User: The target is Si:ch211-161h7.8 from Percomorphaceae: MELAYLPRACVGSLWVLLLPPTVQKHNSSIVTPSQLKSMLSSRNIQLFDVRNPDEYQEGHIPQAVNLPLDVVEESLKLPAEQFQQKFVVKAPGKDDANIVFHCKTGIRSAEALGIARQLGFHRARHLKGGYSAWVEQEGN

The starting nanobody, numbered sequentially along its chain, is: DVQLQASGGGSVQAGGSLRLSCVASQNVSSFYLVGWYRQVPGSQRERVALIAGTYIKYAGSVEGRFTISRDNAKNSIYLQMNNLKPEDSAVYYCRASTDGSYWGQGTQVTVSS

Folding the sequences together gives this model.
Amino acid sequence: MELAYLPRACVGSLWVLLLPPTVQKHNSSIVTPSQLKSMLSSRNIQLFDVRNPDEYQEGHIPQAVNLPLDVVEESLKLPAEQFQQKFVVKAPGKDDANIVFHCKTGIRSAEALGIARQLGFHRARHLKGGYSAWVEQEGN
Amino acid sequence: DVQLQASGGGSVQAGGSLRLSCVASQNVSSFYLVGWYRQVPGSQRERVALIAGTYIKYAGSVEGRFTISRDNAKNSIYLQMNNLKPEDSAVYYCRASTDGSYWGQGTQVTVSS
Repeated sequence: MELAYLPRACVGSLWVLLLPPTVQKHNSSIVTPSQLKSMLSSRNIQLFDVRNPDEYQEGHIPQAVNLPLDVVEESLKLPAEQFQQKFVVKAPGKDDANIVFHCKTGIRSAEALGIARQLGFHRARHLKGGYSAWVEQEGN
Repeated sequence: DVQLQASGGGSVQAGGSLRLSCVASQNVSSFYLVGWYRQVPGSQRERVALIAGTYIKYAGSVEGRFTISRDNAKNSIYLQMNNLKPEDSAVYYCRASTDGSYWGQGTQVTVSS
């Protein structure tokens, strides 16, 4: 995803060997648990847990708001006032850089991210490895 | 400010059991992550057991012998340790986390052969 606009490369030929070495870039759609920890510490985050409410109630990342995957699209379309009434937090702005979705392992949150980006939240990201990766890092 | 008070350590023969308790100064249900850790002098502190919602994990060396639990009514976190071995001897620390982490004072567990 991080280089979605790359032209068709000359795959399957030695011409690929003349390209610059692949630089391991931070994926602009991904937040690591370490990056999330920094965002939480500075309280500069809009964190949406797209797991089911039962999963959220049993335990969730601090500051996370439950926004189940099944209702992500309709919820992000709400007028800001209605969003705040429903979720008790300010509605995310489409230009906000601090929107992060997460789920258990990252699969549902990747879907939520796709929905959000189609709705114009182009700077939204999701947590790599989800709640499971977060708990493993925090539990060390 | 959160305070954790660990207790229940002591000396026991190999094969015996102990139950560690950790009482929190505020409702333990407010912590999304609770755990027990142990440290032998000269070594790094190691994770023994962890609860974070439905996520429960044990160190391989204690799996099947130790059980972590929490009791919200008593505001407590427990570690039931069965079939203790000399290598389980350590200072045991409880931990609870919200936005930050809080640690209890250690309680010594000594298992003699």

Reply: All structures and outcomes here are computed, not measured, with each effect judged at the predicted interface.

User: What does mutating the binder's tyrosine 32 to methionine do?

Reply: Predicted affinity is far lower than for the starting design, our reference. In CDR1, Tyr32 rests against the target's His60, Pro62 and Tyr131 and hydrogen-bonds to Trp134. Methionine has neither ring nor hydroxyl, which may explain the loss, though the mutant cannot be placed reliably on the target.

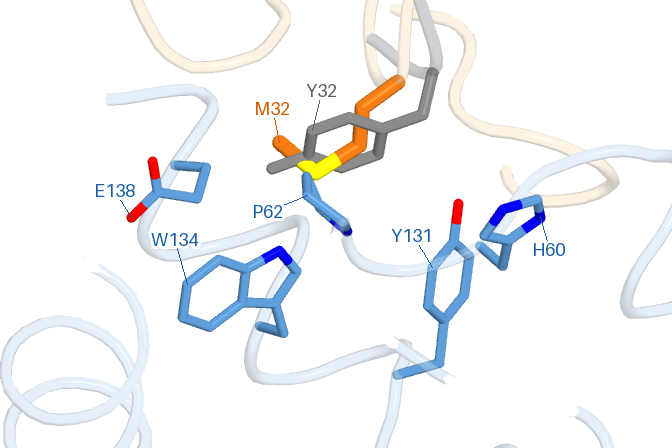
Tyrosine 32 to methionine near His60, Pro62, Tyr131 and Trp134, with the old side chain gray, the new one orange and target residues blue. These views use one predicted model apiece and draw its polar contacts as dashes; the text follows the consensus of the predictions, so the two can differ.

User: What about leucine 33 to methionine with threonine 54 to serine?

Reply: The pair is computed to be favorable and becomes the reference. In CDR1, Met33 keeps leucine's contact with the target's Glu138 and also reaches Gly139, while the binder's Arg95 gains a hydrogen bond to the target's Asn140 backbone. CDR2 position 54 only grazes the target's Glu58 either way. The longer, flexible methionine is the likelier contributor, but this mutant cannot separate the two.

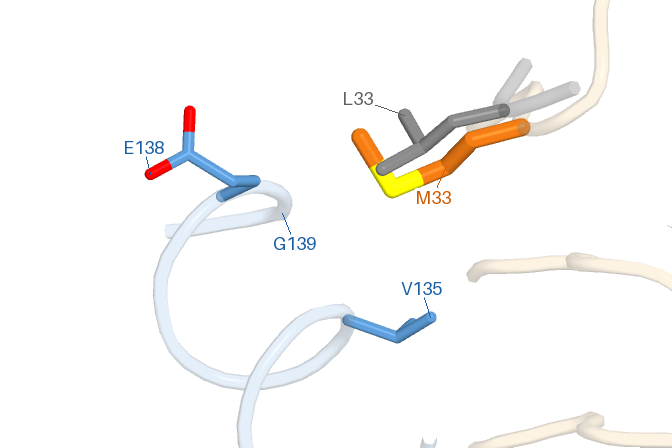
Leucine 33 to methionine beside the target's Val135, Glu138 and Gly139.

User: And tyrosine 32 to valine?

Reply: This mutant is predicted to bind much more weakly, and its position on the target is uncertain. A short, branched side chain probably cannot span the target's His60, Pro62 and Tyr131, and it has no way to hydrogen-bond to Trp134.

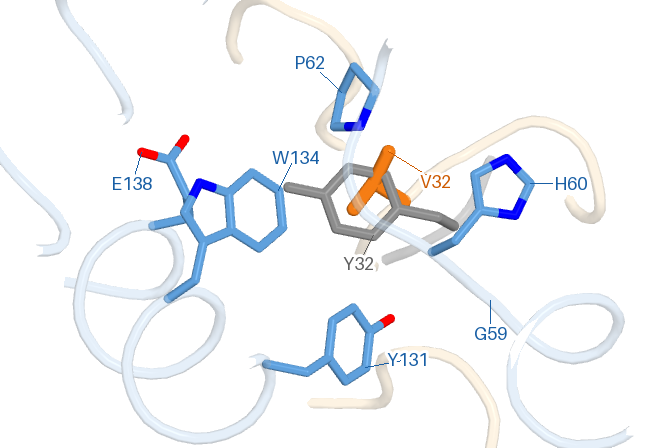
Tyrosine 32 to valine among the target's His60, Pro62, Tyr131 and Trp134.

User: How does aspartate 99 to glutamate fare?

Reply: It is predicted to boost binding, so the reference now includes it. In the previous reference, Asp99 of CDR3 merely brushes the target's Arg43 and Pro62. Glu99 forms a salt bridge with Arg43, lies against Pro62 and hydrogen-bonds to Gln63. The charge is the same, so the extra methylene seems to help by bringing the side chain into firmer contact.

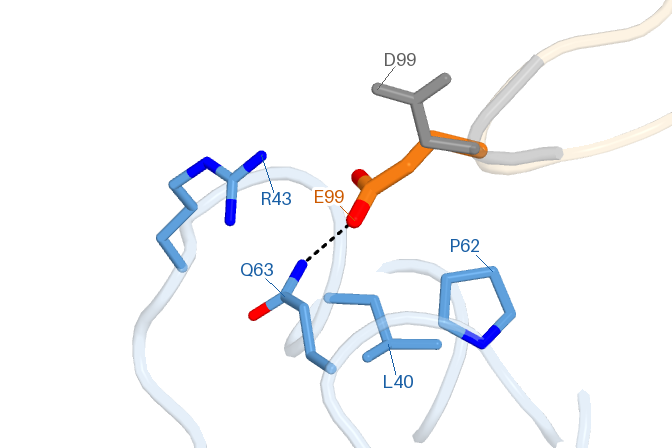
Aspartate 99 to glutamate near the target's Arg43, Pro62 and Gln63.

User: What if we change glycine 53 to alanine and tyrosine 55 to phenylalanine?

Reply: The predicted effect is negative, so neither CDR2 mutation is kept. Ala53 meets the target's Glu58, which glycine only skims. Tyr55 contacts the target's Ser132, Val135 and Glu136, hydrogen-bonding to the last, whereas Phe55 shifts to Lys104, Tyr131 and Ser132. The binder's Tyr32, Leu50 and Ala52 also lose contact with His60, Val135 and Tyr131, respectively. The loop may sit less snugly, but either mutation could be responsible.

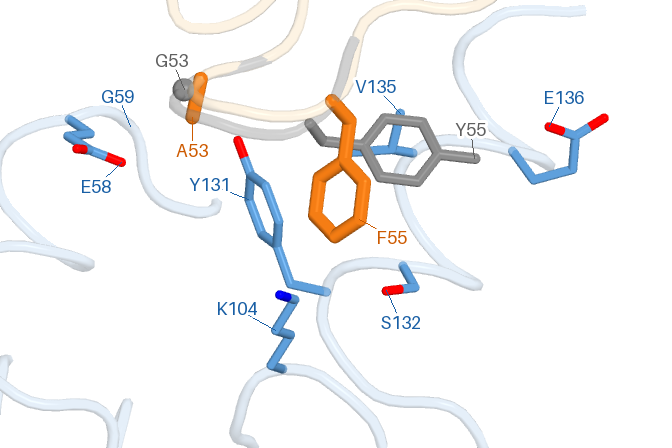
Glycine 53 to alanine and tyrosine 55 to phenylalanine, with the target's Glu58, Lys104, Tyr131, Ser132, Val135 and Glu136.

User: What about methionine 33 to alanine plus lysine 57 to threonine?

Reply: Together they are computed to be strongly unfavorable, and no dependable binding arrangement emerges. Alanine removes most of the side chain that covers the target's Glu138 and Gly139. Threonine removes the CDR2 charge that pairs with the target's Glu136. Either loss could matter, and their shares are unknown.

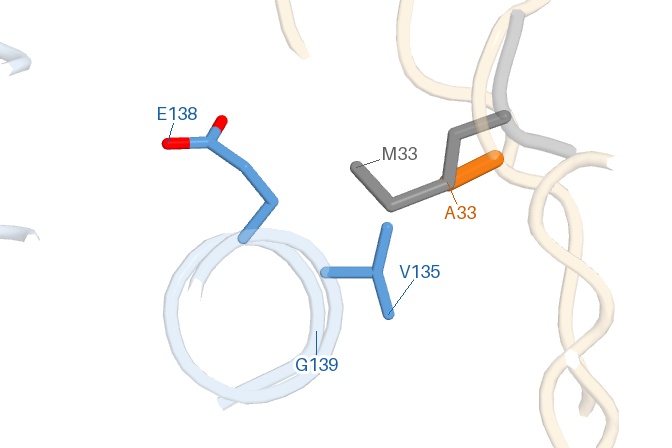
Methionine 33 to alanine beside the target's Val135, Glu138 and Gly139.

User: And tyrosine 55 to leucine?

Reply: This mutant is predicted to bind more tightly and takes over as the reference. Leu55 keeps contact with the target's Ser132 and Val135 and adds Tyr131. It gives up tyrosine's hydrogen bond to Glu136, and the binder's Leu50 slips off Val135. A compact hydrophobic group apparently fits this helix face well enough to outweigh both losses.

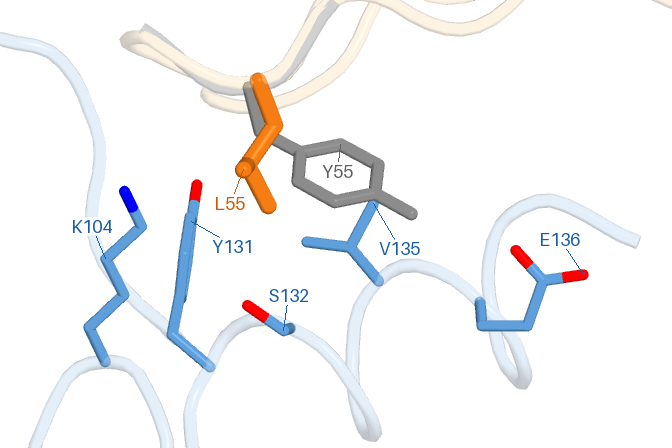
Tyrosine 55 to leucine against the target's Tyr131, Ser132, Val135 and Glu136.

User: What happens with tyrosine 32 to asparagine and alanine 52 to glycine?

Reply: They are predicted to diminish binding sharply. The reference's Tyr32 touches the target's Gly59, His60, Pro62, Tyr131 and Trp134, but Asn32 retains only Pro62. In CDR2, losing the Ala52 methyl leaves little contact with the target's Tyr131 and Val135. The binder's Leu55 also leaves Val135, and Glu99 loses its bond to Gln63. New contacts from framework Arg47 to the target's Gly139 and Glu136 backbone evidently do not compensate.

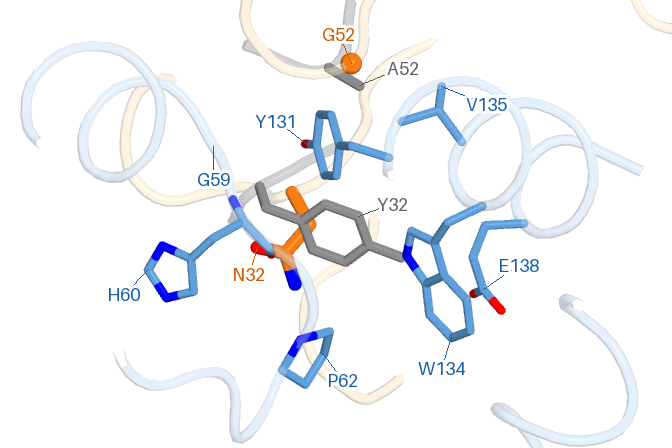
Tyrosine 32 to asparagine and alanine 52 to glycine near the target's His60, Pro62, Tyr131, Trp134 and Val135.

User: How about glycine 53 to proline?

Reply: Predicted affinity is much lower. Pro53 presses against the target's Glu58, Gly59 and Tyr131, which glycine barely reaches. The binder's Tyr32 and Ser54 gain backbone hydrogen bonds to Tyr131 and Lys104, respectively, and Met33 reaches Val135, while Glu99 loses its bond to Gln63. These mostly added contacts do not explain the drop. Perhaps the loop needs glycine's small size or backbone freedom.

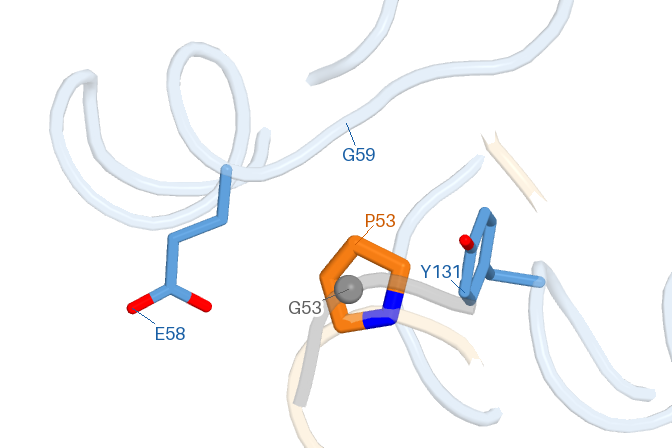
Glycine 53 to proline beside the target's Glu58, Gly59 and Tyr131.

User: What does tyrosine 32 to tryptophan do?

Reply: It is computed to be unfavorable, though less severely than the smaller replacements. Trp32 keeps the target's Pro62, Tyr131 and Trp134 and adds Val135 and Glu138, and the binder's Leu50 regains Val135. However, contact with Gly59 and His60 disappears, along with the hydrogen bond to Trp134. An aromatic ring seems to suit this site, with tyrosine's shape and hydroxyl fitting best.

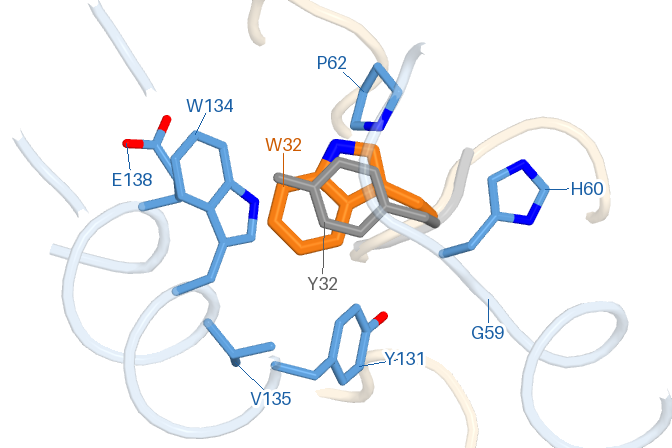
Tyrosine 32 to tryptophan among the target's His60, Pro62, Tyr131, Trp134, Val135 and Glu138.

User: And tyrosine 32 to asparagine on its own?

Reply: The predicted effect is strongly negative. Asn32 again touches only the target's Pro62, and the binder's Ala52 loses Tyr131, although Met33 gains Val135. This mutation alone is enough for a large loss, so the earlier double mutant says little about position 52.

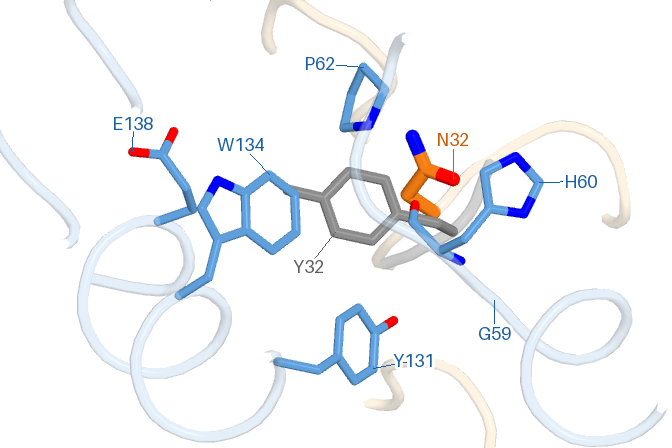
Tyrosine 32 to asparagine near the target's His60, Pro62, Tyr131 and Trp134.

User: What about arginine 95 to glutamate?

Reply: The mutant is predicted to bind far more weakly, with no trustworthy placement on the target. Arg95, in CDR3, donates a hydrogen bond to the backbone of the target's Glu138. Glutamate cannot do that, and its negative charge is probably repelled by this acidic end of the helix.

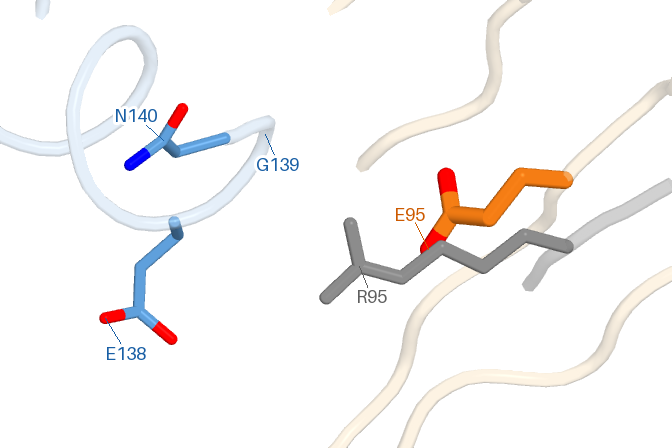
Arginine 95 to glutamate near the target's Glu138, Gly139 and Asn140.

User: What if serine 54 goes back to threonine?

Reply: Predicted affinity is essentially unchanged, and Ser54 stays. Threonine makes fuller contact with the target's Glu58, to no evident benefit. This supports the inference that Met33 supplied the gain when positions 33 and 54 changed together.

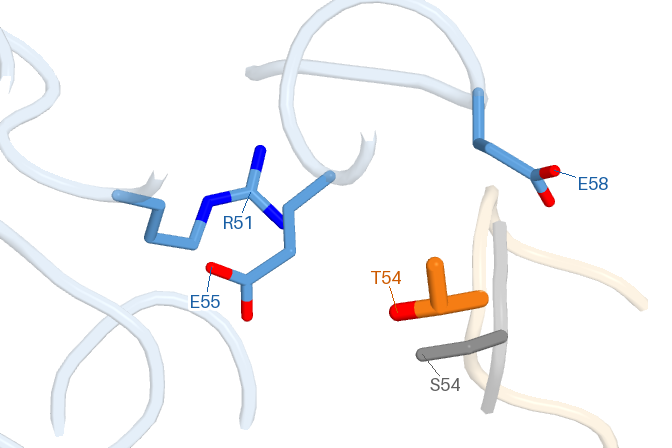
Serine 54 to threonine near the target's Arg51, Glu55 and Glu58.

User: And glutamate 99 to leucine?

Reply: The computed effect is about neutral, so the reference keeps Glu99. Leucine gives up the salt bridge to the target's Arg43 and the hydrogen bond to Gln63, but nestles against Leu40, Pro62 and Trp134. Hydrophobic contact seems able to replace the polar interactions here.

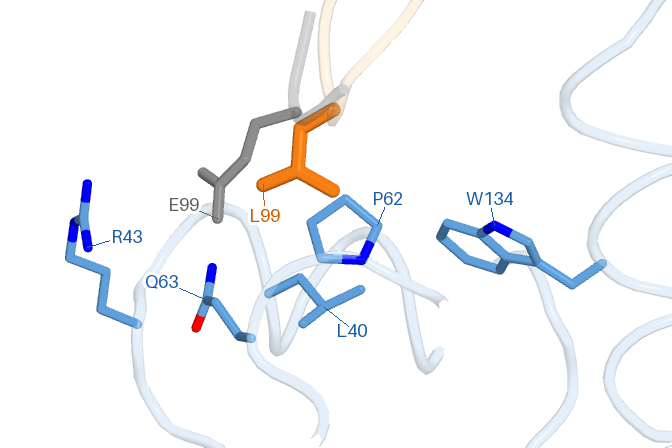
Glutamate 99 to leucine among the target's Leu40, Arg43, Pro62, Gln63 and Trp134.

User: How does glycine 53 to aspartate fare?

Reply: It is predicted to diminish binding greatly, and the resulting complex is too uncertain to read contacts from. Gly53 lies close to the target's Glu58, Gly59 and Tyr131. Aspartate may crowd that spot or constrain the loop, as proline might, and could also be repelled by Glu58.

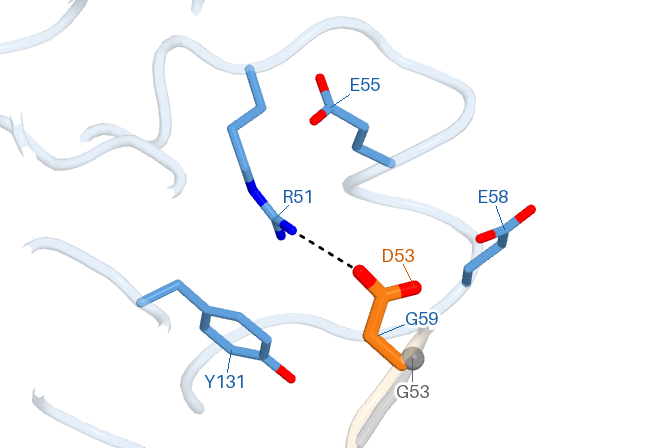
Glycine 53 to aspartate near the target's Glu55, Glu58, Gly59 and Tyr131.

User: Which design is best overall, and what does this target want from a binder?

Reply: The best combines leucine 33 to methionine, threonine 54 to serine, tyrosine 55 to leucine and aspartate 99 to glutamate. Its predicted affinity is far higher than the starting design's, and its interface is modelled with confidence.

Its sequence is: DVQLQASGGGSVQAGGSLRLSCVASQNVSSFYMVGWYRQVPGSQRERVALIAGSLIKYAGSVEGRFTISRDNAKNSIYLQMNNLKPEDSAVYYCRASTEGSYWGQGTQVTVSS

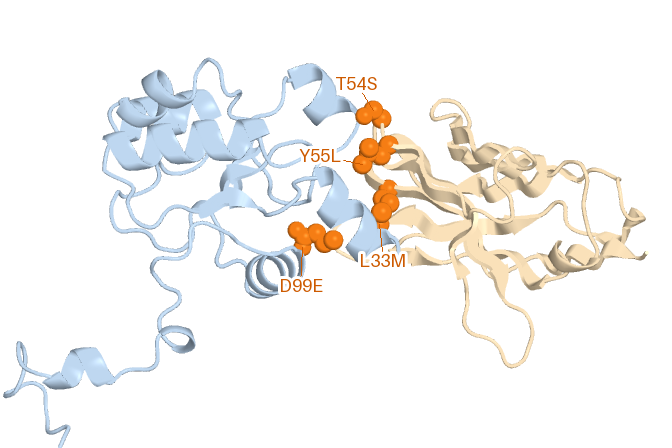
The final complex, with the target pale blue, the binder pale orange and side chains that differ from the start as orange spheres.

The predictions favor a binder anchored by Tyr32, between the target's Gly59 to Pro62 loop and the helix bearing Tyr131 and Trp134. Along that helix they favor nonpolar side chains: Leu55 against Tyr131, Ser132 and Val135, and probably Met33 over Glu138 and Gly139. The binder's Ala52 also lies on the helix, though it is never varied alone.

The helix's acidic end appears to suit positive partners, with the binder's Arg95 bonding to the Glu138 backbone and its Arg47 and Lys57 pairing with Glu136. Of these, only Arg95 is changed in isolation. Binder position 99 can engage the patch around Pro62 with either glutamate or leucine, and position 54 accepts serine or threonine.

The predictions disfavor every tested replacement of Tyr32, especially nonaromatic ones, as well as a negative charge at 95 and removing Met33 and Lys57 together. Position 53 is best left as glycine, even when a larger residue adds contacts.